Target, human interferon-induced very large GTPase 1 (GVINP1): DKRLFVLSILGLQSSGKSTVLNALFGLQFTVSAGKCTQGAYMQLLKVEETFTEELGFDFVLAVDTEGLRAPEHSNKSKDRDNELVTFVIGLANLTLINIFGENPSEMQDILQIVVQAFLRMKQVKIFPSCLFVHQNVGEATATDQTMDGRRRLEQKLDEMAAIAAEQEQCLDVTCFSDVIRFDVNTHVYYFAHLWDGNPPMAPPNPRYSHNVQQLKSRILMTATQESRGNIMKISDVKSRVQ

Starting nanobody: QVQLVESGGGVVQPGRSLRLSCAASGFTFSIYAMYWYRQAPGKQRELVAFRTLSGGSTNYADSVKGRFTISRDNSKNTMYLQMNSLKPEDTAVYYCAAGFVWQTGDAFEYWGQGTQVTVSS

A model of the two together, with the target as the first chain:
């Protein structure tokens, strides 16, 4: 029975999730034979056998969701987004939250659902990891990752944590760092535009490539840390998705 | 920008030695496995040697075991292939390549341009 590191990515429709998945894995993402309710798609990626002893896992399960919708569409859409986000966060060892642009305000309702899902996991003693990835940001932010952008995200997440704590009646939660381990300086990534200009004449943006290398390094570090602990097996994941 | 640049190839008599270098830049060296491949004219590209992550194991093709040694110098981001007791069968273009640990199979993420090694009288 093989050891499995589960990585998921969440974001709004057309937020660049497929681009991030292709950048991280170098493969066009495809629907796996395994099936999950509510629009989650999974692809199993084999770790080369010569690396498995060094890394401590045998496969990566990449989980891509159908694009989440703006909450203002319908009550059923909100319920489905909430159920999907909760399922994915509870399943994954690491969840990437994909945000289009520098400012999270465009995803505010979805981020609220995400924060609530992490709070619920805390209450049942499940401690998944989280990274925030901002796509298509301005050159200054992508290069310097300025303190202003990080401060604004942290403030927004703290506000959402307070709202979630009231809704879930969690008196011991006042900020996002009470919900999960989070450091705005190490858990937030800002990606430049993929191309430096318009394809096909434009070259790939070297800042985007650098951002990918940083993210790959952090994901690998997280996966290796998880493998030293209580890593799931393929059979455990099959039980959870059924 | 990622670059892998091989050097050190040349023409040498059987029984002699060559040392190939692969200088790497533009990526986080410690999270990539590094490979040496070779391709003789009209033949398929074949794996010669590889080294896993920064503390990992090495592996060699059976045809070069005991003759070739892979090593690296982290201060220079350079990987080496020491080729001793060279045979005419070792004649090929030698390539270095780099891949992330779960991007295996049909394509590596980065490849060098290659350096020619010719072993002949």
């Amino acid at each position: 029975d093989k050891r499995l590191f589960v990585l998921s990515i969440l974001g709004l429709q057309s937020s660049g999730k497929s681009t991030v998945l292709n950048a991280l894995f170098g493969l066009q993402f495809t629907v796996s034979a395994g099936k999950c309710t509510q629009g989650a798609y999974m692809q199993l990626l084999k770790v080369e056998e010569t690396f498995t002893e060094e890394l401590g896992f045998d496969f990566v399960l990449a989980v891509d969701t159908e694009g989440l919708r703006a909450p203002e569409h319908s009550n059923k859409s909100k319920d489905r987004d909430n159920e999907l986000v909760t399922f994915v966060i509870g399943l994954a060892n690491l969840t990437l939250i994909n945000i289009f642009g520098e400012n999270p305000s465009e995803m505010q309702d979805i981020l609220q659902i995400v924060v609530q899902a992490f709070l619920r996991m805390k209450q049942v003693k499940i401690f998944p990891s989280c990274l925030f990835v901002h796509q298509n940001v301005g050159e200054a932010t992508a290069t310097d990752q300025t303190m202003d952008g990080r401060r604004r995200l942290e403030q927004k997440l703290d506000e959402m944590a307070a709202i979630a704590a009231e809704q879930e009646q969690c008196l011991d939660v006042t900020c996002f760092s009470d919900v999960i381990r989070f450091d705005v300086n190490t858990h937030v990534y800002y990606f430049a535009h993929l191309w430096d200009g318009n394809p096909p004449m434009a070259p790939p943006n070297p800042r985007y490539s650098h951002n990918v290398q940083q993210l790959k390094s952090r994901i690998l570090m997280t996966a290796t840390q998880e493998s030293r602990g209580n890593i799931m097996k393929i059979s455990d994941v099959k039980s959870r998705v059924q | 920008q990622v670059q892998l640049v091989e050097s050190g190839g040349g023409v040498v008599q059987p029984g002699r030695s060559l040392r190939l270098s692969c200088a790497a830049s533009g990526f986080t060296f410690s999270i990539y496995a590094m490979y040496w491949y070779r391709q003789a004219p009209g033949k398929q590209r074949e794996l010669v040697a590889f080294r896993t992550l920064s503390g990992g194991s090495t592996n060699y093709a059976d045809s070069v075991k005991g003759r070739f040694t892979i090593s690296r110098d982290n201060s220079k981001n350079t990987m080496y292939l020491q080729m001793n007791s060279l045979k005419p069968e070792d004649t090929a273009v030698y390539y270095c390549a780099a891949g992330f640990v779960w991007q295996t199979g049909d394509a590596f993420e980065y490849w060098g341009q290659g350096t020619q090694v010719t072993v002949s009288s």

The site combined target helices bearing F25, T50, F51, E54, L55, Q213, K216, S217 and L220 with neighbouring strands and loops. The binder's CDR1 loop lay against the Q213 helix, CDR2 met target T50, F51 and E54, and CDR3 reached hydrophobic residues and target K216. Numbering is sequential along each chain and follows no antibody scheme. All structures and binding outcomes were computed predictions, and none was measured.

## Mutant 1: position 52

Replacing T with Y at position 52 gave a slightly poorer predicted binder than the start. The threonine had touched target F51 and hydrogen-bonded to target E54. The tyrosine, perhaps too bulky for that spot, lay against target T50 instead.

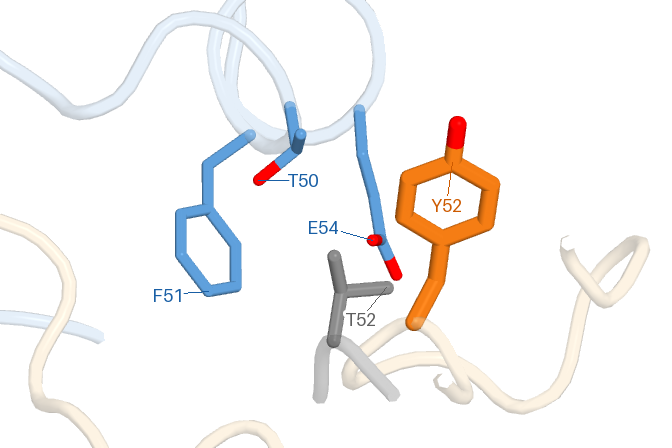
T to Y at position 52, with the old side chain gray, the new one orange, and target T50, F51 and E54 blue. Only one of the repeated predictions is pictured each time, with dashes for its possible hydrogen bonds; the text follows the consensus of the predictions, so the two can differ.

## Mutant 2: positions 52 and 100

T to S at position 52 with F to Y at position 100 was superior by the score and became the best design so far. Binder S52 kept the hydrogen bond to target E54. Binder Y100 lost contact with target L220 but bonded to the backbone of target K216, presumably through its added hydroxyl. This mutant alone could not separate the two replacements.

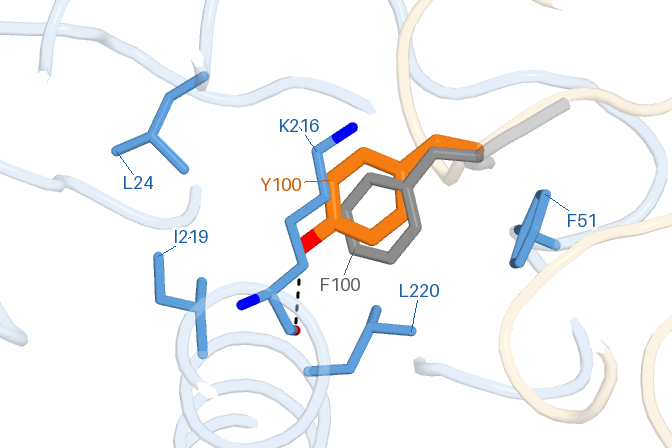
F to Y at position 100, with target L24, F51, K216, I219 and L220.

## Mutant 3: position 51

R to L at position 51 left predicted binding about the same and was not kept. Neither side chain touched the target steadily. Nearby, binder L53 reached target L220, and the hydrogen bond to target E54 passed from binder S52 to S54.

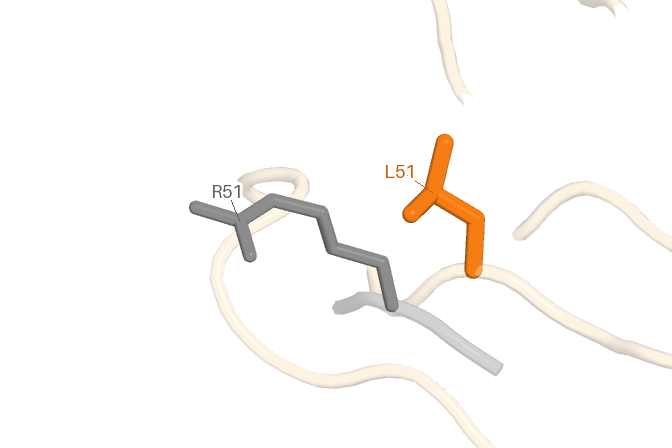
R to L at position 51, with no target residue close enough to draw.

## Mutant 4: position 52

S to T at position 52 scored about level, so S52 stayed. Both small hydroxyl side chains bonded to target E54. Because this mutant differed from the start only by Y100, that tyrosine probably accounted for the earlier gain.

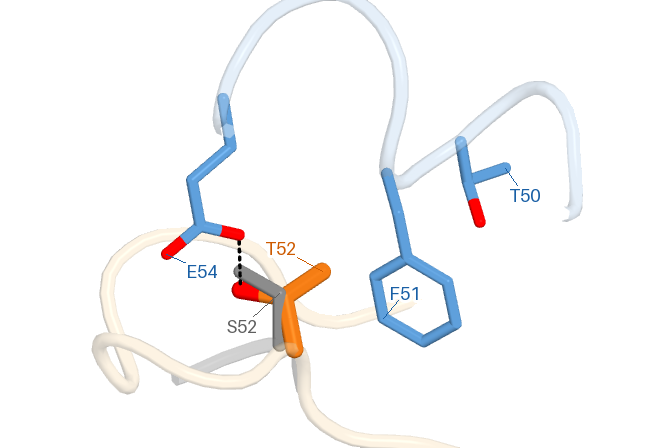
S to T at position 52, with target T50, F51 and E54.

## Mutant 5: positions 32 and 52

Y to D at position 32, together with S to T at position 52, made a poorer predicted binder. Binder Y32 had hydrogen-bonded to target Q213 and K216. The aspartate formed a salt bridge with that lysine, but the binder shifted, and its I31 left target K216, S217 and L220. Since T52 alone had been neutral, D32 was the likely cause.

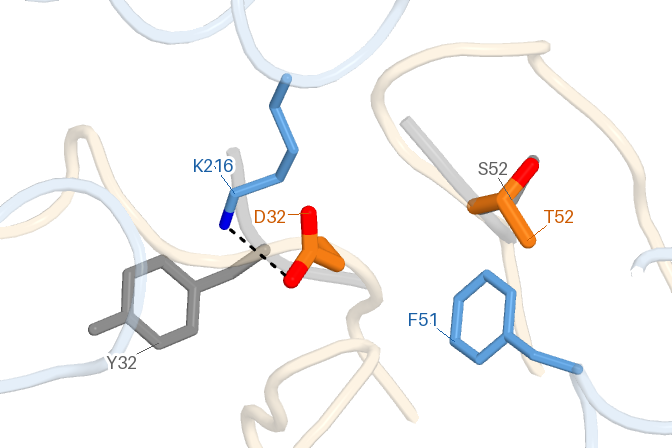
Y to D at position 32 and S to T at position 52, with target F51 and K216 and the old binder overlaid on the new pose.

## Mutant 6: positions 32 and 52

With Y to Q at position 32 and S to T at position 52, the design was far inferior by the score. It could not be placed reliably on the target, so its contacts could not be interpreted. Both results at position 32 suggested that a polar group could not stand in for the whole tyrosine.

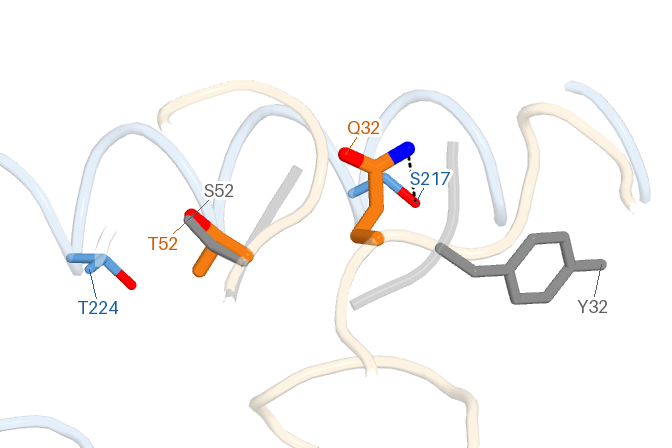
Y to Q at position 32 and S to T at position 52, with target S217 and T224 and the old binder overlaid on the new pose.

## Mutant 7: position 51

R to I at position 51 produced a far better predicted binder, now the best design so far. The isoleucine only grazed target F51, while binder F50, L53 and S54 gained contacts with target E48, L220 and E54, respectively. Leucine had brought the latter two without benefit, so the contacts did not explain the size of the gain. Isoleucine's branching near the backbone may have helped shape CDR2.

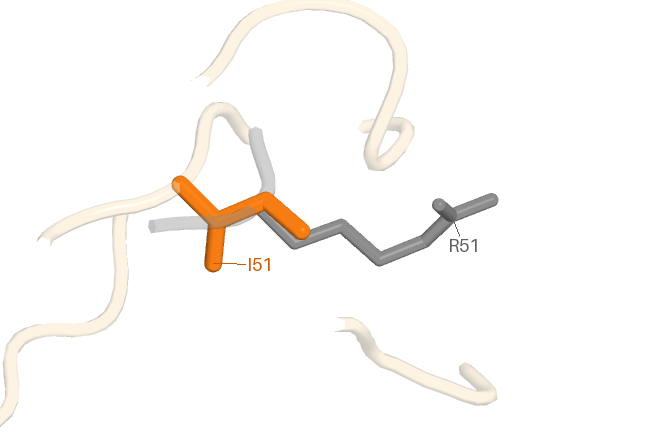
R to I at position 51, with no target residue close enough to draw.

## Mutant 8: position 50

F to N at position 50 made little difference to the score and was not kept. Binder F50 had rested against target E48, T50 and F51. The asparagine still touched the latter two and hydrogen-bonded to target T50, while binder N59 lost its own bond to that residue, possibly an even trade.

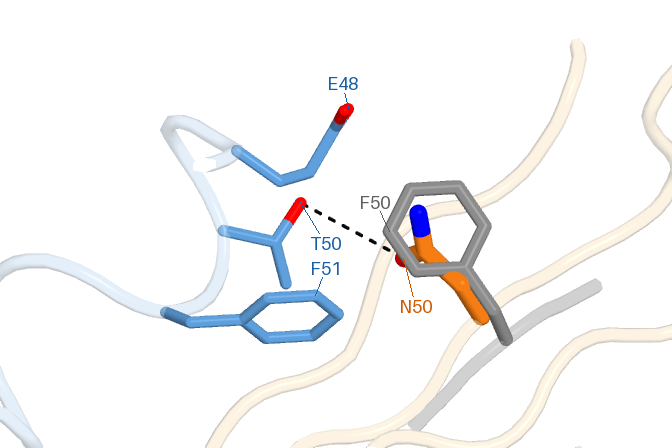
F to N at position 50, with target E48, T50 and F51.

## Mutant 9: position 50

F to Q at position 50 gave neither a better nor a poorer predicted binder, and F50 remained. Like asparagine, glutamine took over the bond to target T50 and stayed against target F51. An aromatic ring appeared dispensable here.

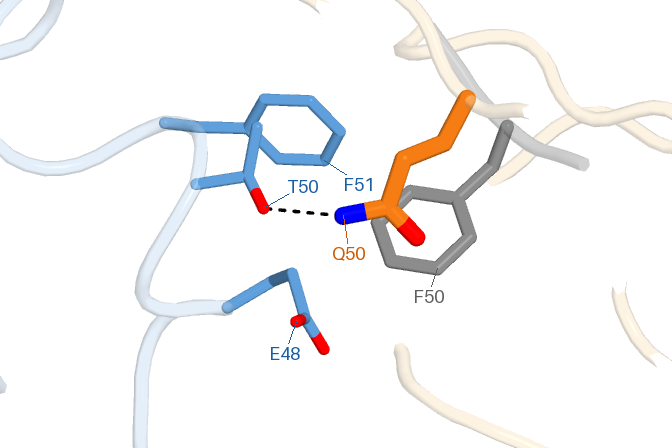
F to Q at position 50, with target E48, T50 and F51.

## Mutant 10: positions 50 and 107

F to K at position 50 plus A to H at position 107 was slightly superior by the score, and both were carried forward. Binder K50 formed a salt bridge with target E48 while still touching target F51. Binder H107 reached target loop residues L27 and Q28, whereas alanine had made no lasting contact. Either replacement could have supplied the gain.

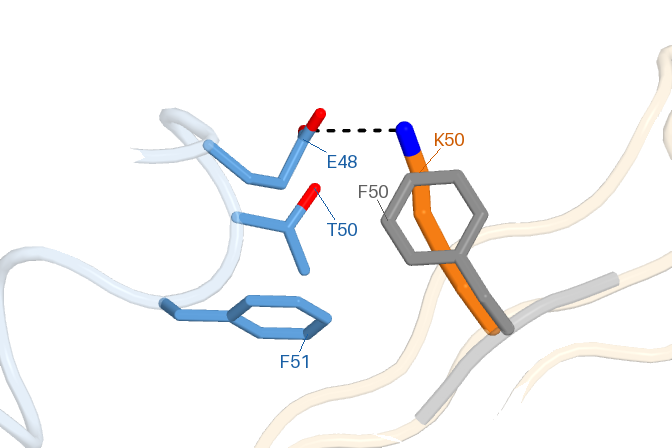
F to K at position 50, with target E48, T50 and F51.

## Mutant 11: position 28

After T to S at position 28, the score was essentially unchanged, and T28 was retained. Both residues bonded to target Q213 through their backbone, which probably explained the tolerance. Binder H107 lost its loop contacts at no evident cost.

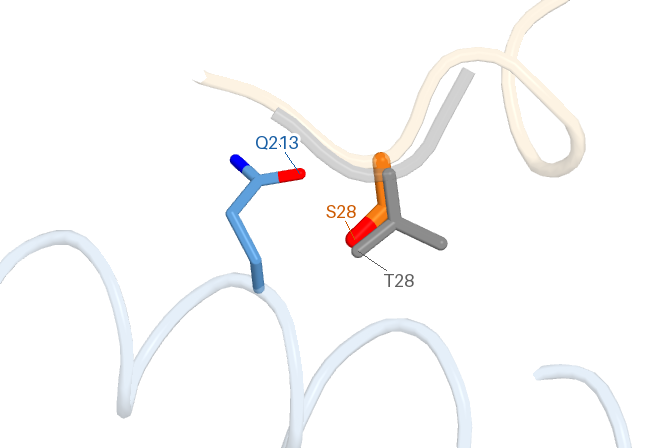
T to S at position 28, with target Q213.

## Mutant 12: positions 51 and 52

I to R at position 51 with S to E at position 52 yielded a far poorer predicted binder. Where serine had hydrogen-bonded to target E54, glutamate set one negative charge beside another. Binder K50 also stopped packing against target E48 and F51. Charge repulsion and the loss of I51 may both have contributed.

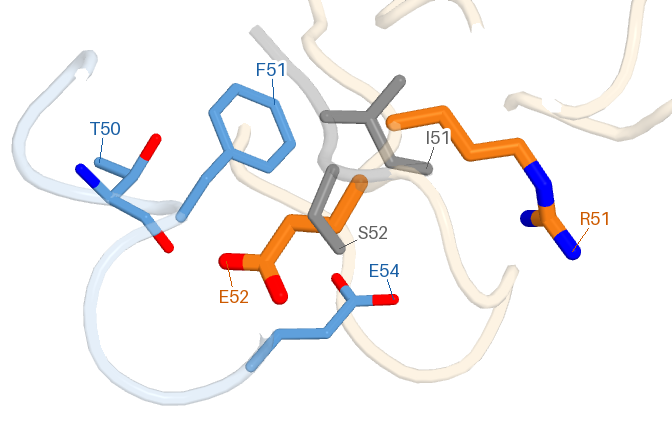
I to R at position 51 and S to E at position 52, with target T50, F51 and E54.

## Mutant 13: positions 31 and 50

Combining I to L at position 31 with K to F at position 50 proved far inferior by the score. Leucine kept the contacts with target K216 and S217 but missed L220, and binder F27 and Y32 no longer packed against target Q213. Position 50 had tolerated several side chains, including phenylalanine, so suspicion fell on L31, although it was not tested alone.

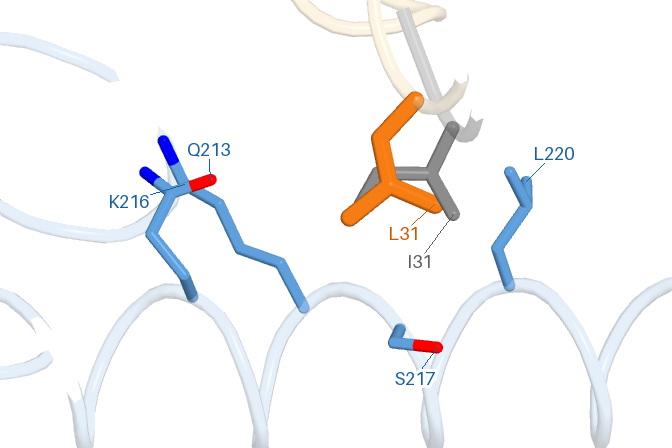
I to L at position 31, with target Q213, K216, S217 and L220.

## Mutant 14: positions 35 and 56

Y to W at position 35 and G to H at position 56 together scored on a par with the best design so far, and neither was kept. Either aromatic ring lay against target F51, and position 56 only brushed target E54 before and after.

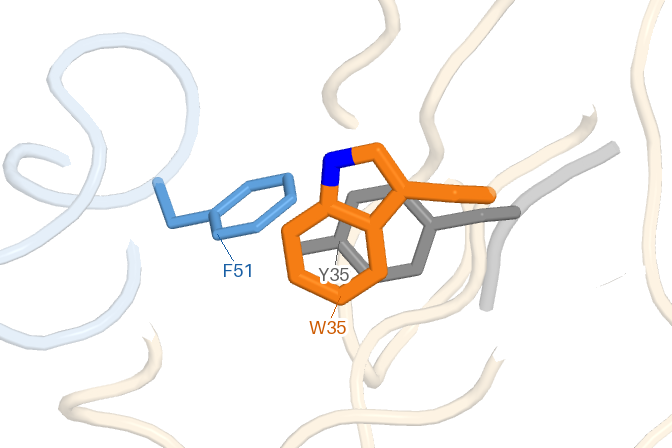
Y to W at position 35, with target F51.

## The overall best design

Mutant 10 was the best overall, a far better predicted binder than the start, with a confidently modelled interface. It carried the replacements K50, I51, S52, Y100 and H107.

Final sequence: QVQLVESGGGVVQPGRSLRLSCAASGFTFSIYAMYWYRQAPGKQRELVAKISLSGGSTNYADSVKGRFTISRDNSKNTMYLQMNSLKPEDTAVYYCAAGYVWQTGDHFEYWGQGTQVTVSS

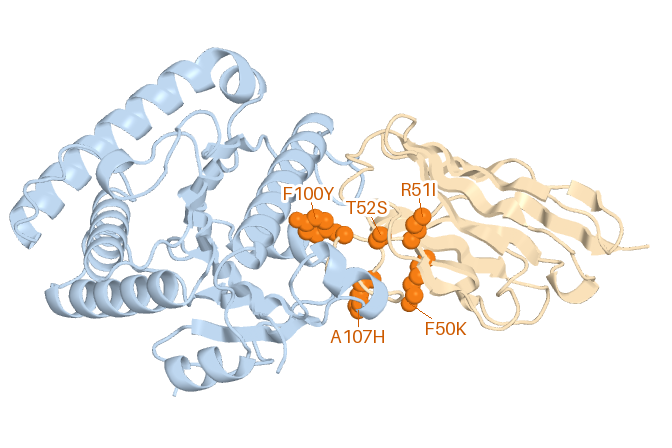
The final complex, with the target pale blue, the binder pale orange, and side chains that differ from the start as orange spheres.

## What this target wanted from a binder

Along the target's Q213 helix, the predictions favored isoleucine at binder position 31 and hydrogen-bonding tyrosines at 32 and 100. Binder E109 paired with target K216, while binder V101 and W102 covered hydrophobic surface, though these three were never varied.

In CDR2, the predictions favored isoleucine at 51, despite its minimal contact, and serine or threonine at 52, facing target E54. Binder position 50 accepted aromatic, amide or positive side chains, with lysine complementing target E48.

The predictions argued against D or Q at binder position 32 and bulky Y at 52. Less certainly, because other replacements accompanied them, they also disfavored L at 31 and a negative charge at 52.